# Fitting a minibinder to a DUF952 domain-containing protein

How does a binder grip a surface where many side chains are small? On this target, a DUF952 domain-containing protein from Chloroflexota, the site is formed mainly by short helices and loops rich in glycine, alanine and valine, with a few charged residues among them. The 63-residue minibinder, two helices and a short tail, must match that shape while paying for any polar groups it removes from water.

Target sequence: MNGSTTHMLAPTSSPNAMPTKPDAPQGVVIYHMAPHVAWTGQPPDRPYVTGSLAVEGFIHCTAEPDRLAWVANRFYREMAGEFIILAIDVARVRAEIRWELADGHHFPHIYGPIDREAISAIYPFPRQEDGIFFLPPQLVTVT

Starting binder sequence: MTEEELLEKFKELLERFLRIFAEAEKKGEPDKENHEALEQFARDLLETMEAYKKETGKPYSAN

All structures and binding outcomes here are predictions, with no experimental measurements behind them. Each variant is compared with its parent sequence, the best design up to that point.

## 1. Leu14→Ile

Leu14→Ile, in the binder's first helix, is predicted to be neutral. Leucine rests against target Val55, and isoleucine keeps that contact while also reaching target Ala54. The two side chains have the same volume and similar hydrophobicity, which may be why the exchange matters so little. The parent sequence keeps leucine.

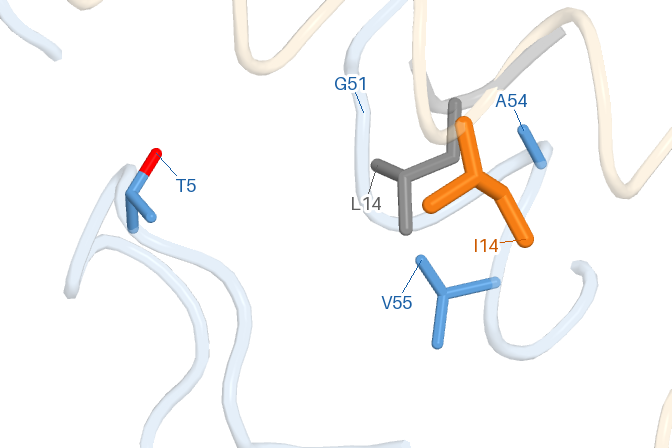
Leu14→Ile beside target Thr5, Gly51, Ala54 and Val55, with the old side chain gray, the new one orange and target residues blue. In every panel, a dashed line is a polar contact in that particular model; a bond that most other predictions lack is treated as absent in the text.

## 2. Met49→Ser

Met49→Ser, in the second helix, is predicted to be strongly deleterious and is dropped. Methionine lies against target Leu53, whereas the serine variant cannot be placed confidently on the target. A short, polar side chain probably cannot span the distance to that leucine.

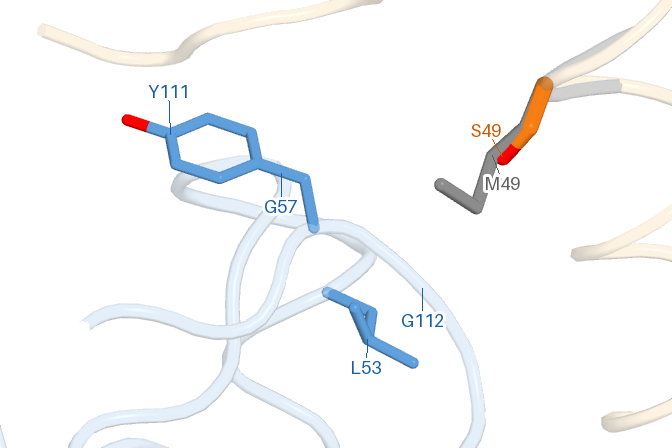
Met49→Ser, laid onto the parent's pose, near target Leu53, Gly57 and Tyr111.

## 3. Pro30→Val, Ala42→Phe and Asn63→Leu

The variant combining Pro30→Val, Ala42→Phe and Asn63→Leu scores below the parent sequence and is set aside. In the parent, Pro30 in the connecting loop grazes target Val37, Ala42 in the second helix grazes target Val49, and the terminal Asn63 hydrogen-bonds to target Glu100 and Tyr111. The variant yields no reliable complex. A looser loop, crowding by phenylalanine and lost hydrogen bonds are all possible causes.

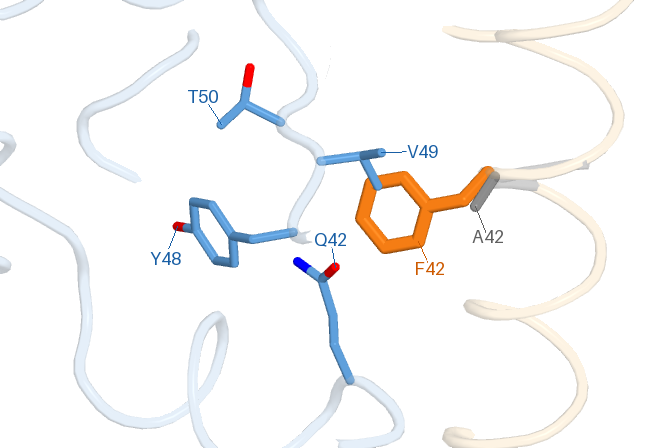
Ala42→Phe, laid onto the parent's pose, near target Gln42, Tyr48, Val49 and Thr50.

## 4. Met49→Val

With Met49→Val, the binder is predicted to bind worse, so methionine stays. The modelled placement is again uncertain, though the penalty is smaller than with serine. Valine is nonpolar but short, which suggests that hydrophobicity cannot replace the reach to target Leu53. Its β-branching is also generally less favorable in a helix.

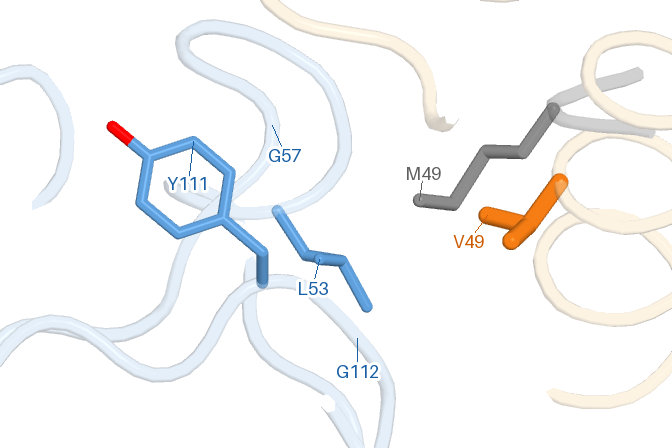
Met49→Val with target Leu53, Gly57, Tyr111 and Gly112.

## 5. Leu45→Phe

Leu45→Phe scores far below the parent sequence and is rejected. From the second helix, leucine nestles against target Leu53 and Ala54; with phenylalanine, no trustworthy binding mode emerges. Both residues are hydrophobic, so shape is the likelier problem: a broad, rigid ring may not fit where leucine does.

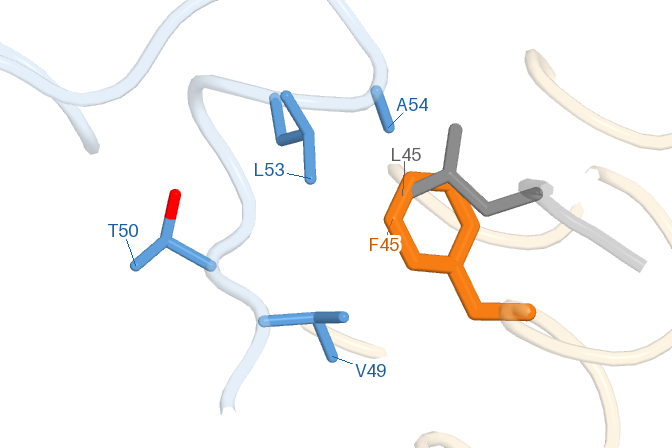
Leu45→Phe with target Val49, Thr50, Leu53 and Ala54.

## 6. Leu14→Gly, Phe17→Tyr and Phe41→Tyr

Together, Leu14→Gly, Phe17→Tyr and Phe41→Tyr are predicted to be strongly beneficial, and this variant becomes the parent sequence. In the first helix, Gly14 only brushes target Ala54 and Val55, while Tyr17 keeps phenylalanine's contact with target Gly51 but leaves Asn2 and Thr5. In the second helix, Phe41 lay against target Val49 and Thr50; Tyr41 lies against Thr50 and Ala54 and hydrogen-bonds to the Thr50 backbone.

That bond is an appealing explanation, since tyrosine can pair with an exposed peptide group while retaining aromatic packing. However, the three mutations arrive together, so none can be credited alone.

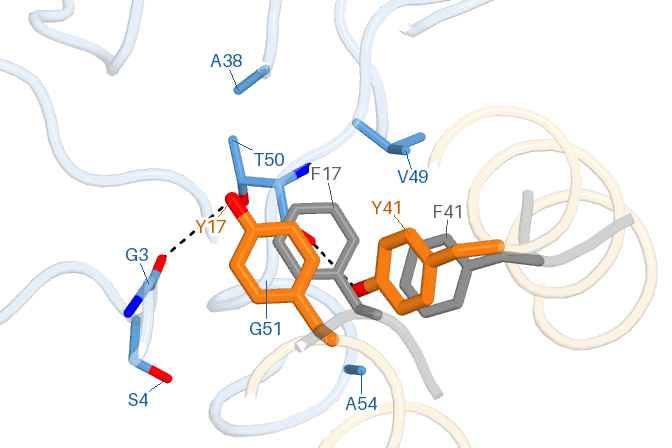
Phe17→Tyr and Phe41→Tyr among target residues including Val49, Thr50, Gly51 and Ala54.

## 7. Leu38→Ala and Tyr60→Ala

The variant with Leu38→Ala and Tyr60→Ala is predicted to bind much worse and is discarded. Binder Leu38, in the second helix, covers target Ala38 and Gly41. Tyr60, in the tail, lies over target Ala54 and Gly57 and hydrogen-bonds to the Ala54 backbone. With both shortened, the docking becomes uncertain. Such small target residues probably rely on the binder to supply the bulk, though either mutation could dominate the loss.

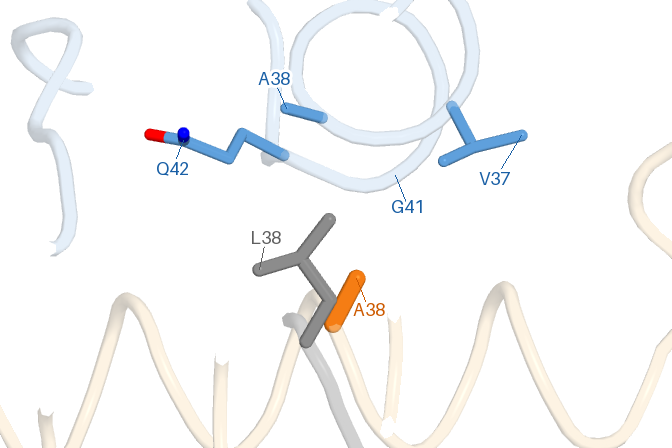
Binder Leu38→Ala with target Val37, Ala38, Gly41 and Gln42.

## 8. Gly14→Leu, Leu18→Phe and Ala42→Ile

Combining Gly14→Leu, Leu18→Phe and Ala42→Ile is predicted to be strongly deleterious, and the parent sequence stands. There, Gly14 skims target Ala54 and Val55, Leu18 in the first helix meets target Asn2 and Ser4, and Ala42 meets target Gln42. All three replacements add volume, so crowding is plausible, but there is no dependable structure in which to locate it.

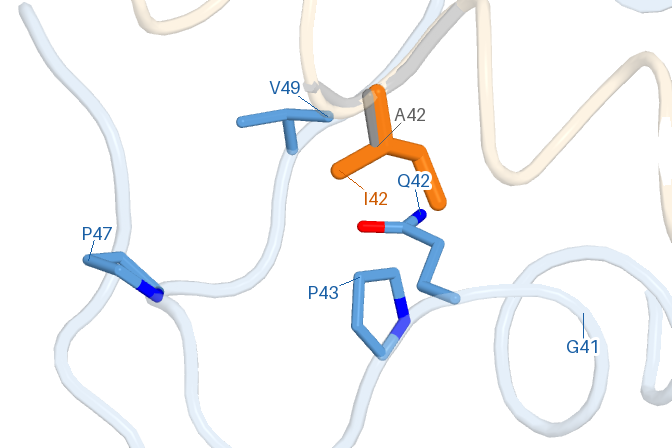
Ala42→Ile, laid onto the parent's pose, near target Gly41, Gln42, Pro43 and Val49.

## 9. Gly14→Trp, Leu45→Tyr and Asn63→Ser

With Gly14→Trp, Leu45→Tyr and Asn63→Ser, the binder scores far below the parent sequence, and none is kept. Gly14 and Asn63 make only marginal contacts in the parent, whereas Leu45 sits among target Val49, Leu53 and Ala54. The variant's own contacts are unresolved. The result echoes that of Leu45→Phe, although the bulky tryptophan or the serine may also contribute.

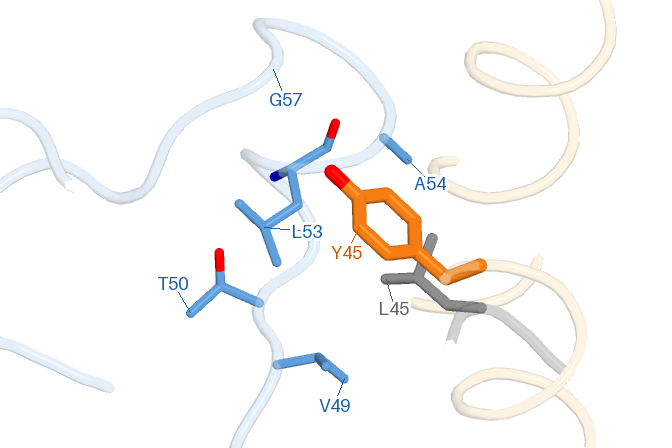
Leu45→Tyr with target Val49, Thr50, Leu53, Ala54 and Gly57.

## 10. Phe10→Glu

Phe10→Glu, in the first helix, is predicted to be strongly deleterious and is not retained. Phenylalanine only just reaches target Ala54, and the glutamate variant finds no convincing placement. So faint a contact does not explain the loss. Perhaps this position helps hold the binder's helices together, where burying a charge would be costly.

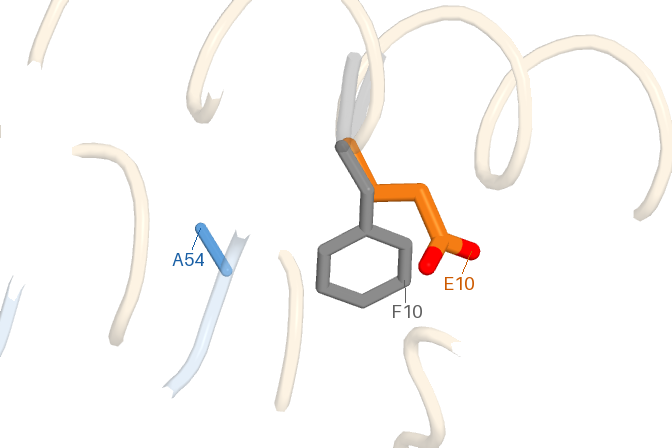
Phe10→Glu beside target Ala54.

## 11. Phe10→Leu and Arg43→Tyr

The variant carrying Phe10→Leu and Arg43→Tyr is predicted to bind better and becomes the parent sequence. Leu10 remains nonpolar and keeps the glancing contact with target Ala54. In the second helix, Arg43 held a positive charge close to target Arg46, whereas Tyr43 rests against both that arginine and target Pro43. Relief of charge repulsion is a reasonable inference, though neither mutation is tested alone.

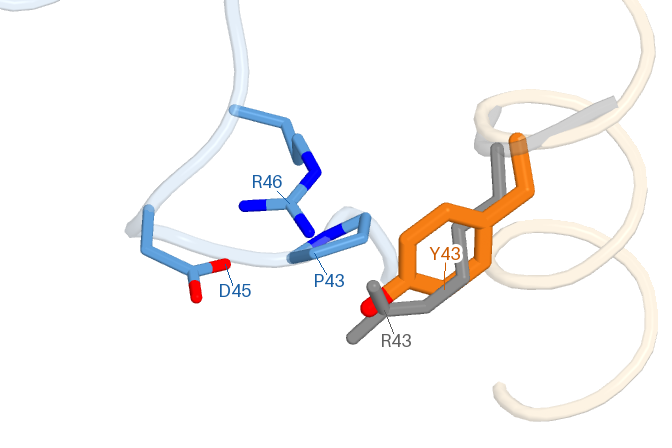
Binder Arg43→Tyr with target Pro43, Asp45 and Arg46.

## 12. Ala42→Phe and Tyr43→Arg

Ala42→Phe with Tyr43→Arg scores far below the parent sequence and is dropped. Phe42 meets target Val49 where alanine met Gln42, and Arg43 again approaches the like charge of target Arg46. The whole binder shifts: its Glu39 loses a backbone hydrogen bond to target Gly41, its Tyr41 stops packing against target Thr50, and its Leu46 leaves target Pro47. Repulsion and a wedge-like ring may both contribute. Enlarging Ala42 has now accompanied three losses, always alongside other mutations.

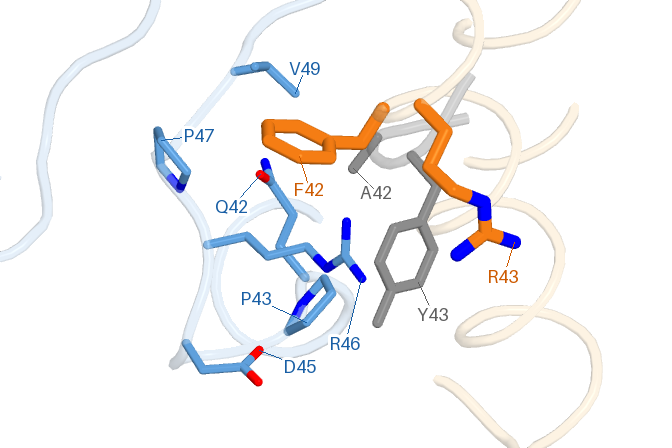
Ala42→Phe and Tyr43→Arg with target Gln42, Pro43, Arg46, Pro47 and Val49.

## 13. Phe21→Val

Phe21→Val, in the first helix, is predicted to be strongly beneficial and is carried forward. Phenylalanine pressed against target Pro35, Val37 and Ala38, while valine makes only light contact with the last two. Elsewhere, binder Ala24 and Glu25 gain contacts with target Val37, and binder Pro30 with target Thr40. The ring may have been holding this end of the binder away from the surface.

There are costs: binder Glu39 loses its backbone bond to target Gly41, and binder Ala42 and Tyr43 leave target Gln42 and Pro43, respectively. Evidently the Glu39 bond is dispensable in the model.

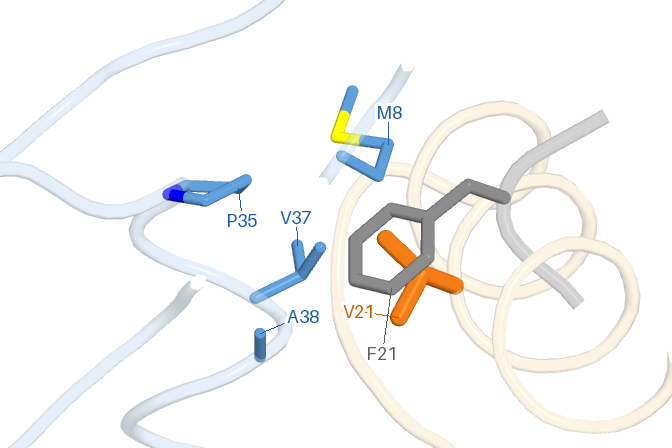
Phe21→Val with target Met8, Pro35, Val37 and Ala38.

## 14. Met49→Arg

Met49→Arg scores about level with the parent sequence, which keeps methionine. Arginine preserves the packing against target Leu53 and adds hydrogen bonds to the backbones of target Leu53, Gly57 and Tyr111; binder Leu10 also settles against target Ala54. Taken with serine and valine, this suggests that position 49 chiefly needs length. The new bonds may only repay the cost of stripping water from a charged group.

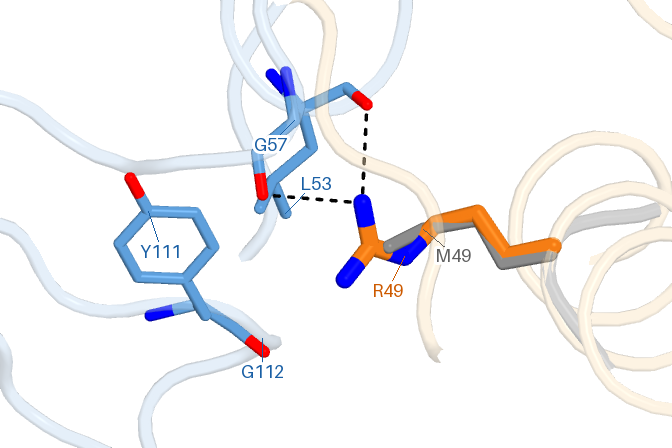
Met49→Arg with target Leu53, Gly57, Tyr111 and Gly112.

## 15. Leu18→Phe, Leu46→Glu and Ala62→Gln

The combination of Leu18→Phe, Leu46→Glu and Ala62→Gln is predicted to be neutral and is not adopted. Phe18 reaches target Gly3, Gly51 and Val55, where leucine had no lasting contact. Glu46, in the second helix, gives up leucine's packing against target Val49 and Pro113. In the tail, Gln62 keeps alanine's backbone hydrogen bond and packing with target Glu56.

Elsewhere, binder Val21 and Tyr41 gain packing and binder Glu25 bonds to the target Gly81 backbone, but Met49 leaves target Leu53. Gains and losses may simply cancel.

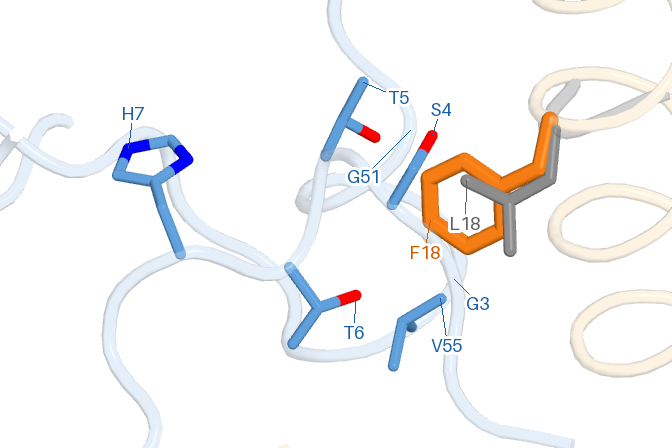
Leu18→Phe among target residues including Gly3, Ser4, Gly51 and Val55.

## 16. His35→Leu and Asn63→Asp

With His35→Leu and Asn63→Asp, the binder is predicted to bind much worse, so the parent sequence is unchanged. His35, in the second helix, touches target Gly41 and hydrogen-bonds to its backbone; leucine keeps the contact but cannot make that bond. Asp63 loses asparagine's faint contacts with target Phe58, Glu100 and Tyr111. Binder Leu38 and Ala42 also lose their packing against target Gln42 and Val49, respectively. The missing bond may loosen the helix, and aspartate may be repelled by target Glu100, but the effects cannot be separated.

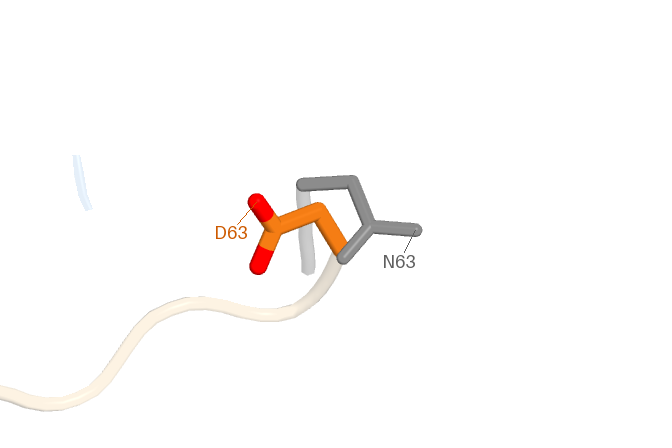
Asn63→Asp, with no target residue close enough to be drawn.

## The resulting design

The best design is variant 13, which is predicted to bind far better than the start and has a confidently modelled interface. It carries Phe10→Leu, Leu14→Gly, Phe17→Tyr, Phe21→Val, Phe41→Tyr and Arg43→Tyr.

Final binder sequence: MTEEELLEKLKELGERYLRIVAEAEKKGEPDKENHEALEQYAYDLLETMEAYKKETGKPYSAN

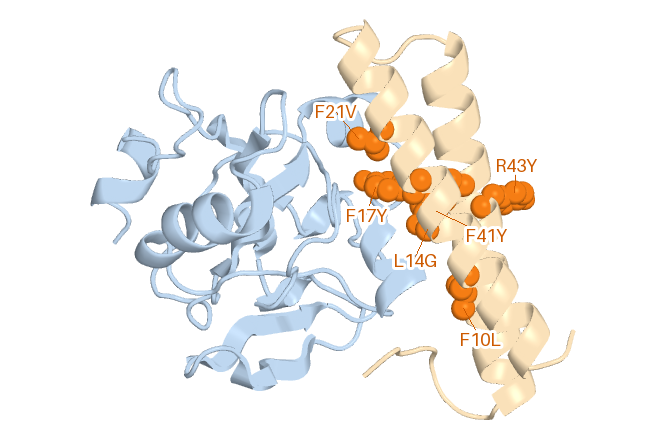
The whole final complex, with the target pale blue, the binder pale orange and side chains that differ from the start shown as orange spheres.

## What this target wants from a binder

The predictions favor a second helix fitted closely to the target's Val49, Leu53 and Ala54 patch. Binder position 45 prefers leucine to an aromatic ring, and position 49 needs a long side chain, with methionine and arginine both serving. Binder Leu38, Ala42 and Leu46 extend this face, while binder Tyr17 covers target Thr50 and Gly51.

The favored design directs its hydrogen bonds at the target's backbone: binder His35 to Gly41, Tyr41 to Thr50, Tyr60 to Ala54 and Val55, and the Ala62 main chain to Glu56. Side chains that both pack and hydrogen-bond appear to suit positions 35, 41 and 60, though that evidence comes from combined mutations. At position 21, valine is favored over phenylalanine, apparently letting binder Ala24, Glu25 and Pro30 settle around target Val37 and Thr40.

The predictions argue against glutamate at binder position 10, short side chains at 49 and aromatic rings at 45. Less directly, they also disfavor bulk at position 42 and a positive charge at 43, next to target Arg46.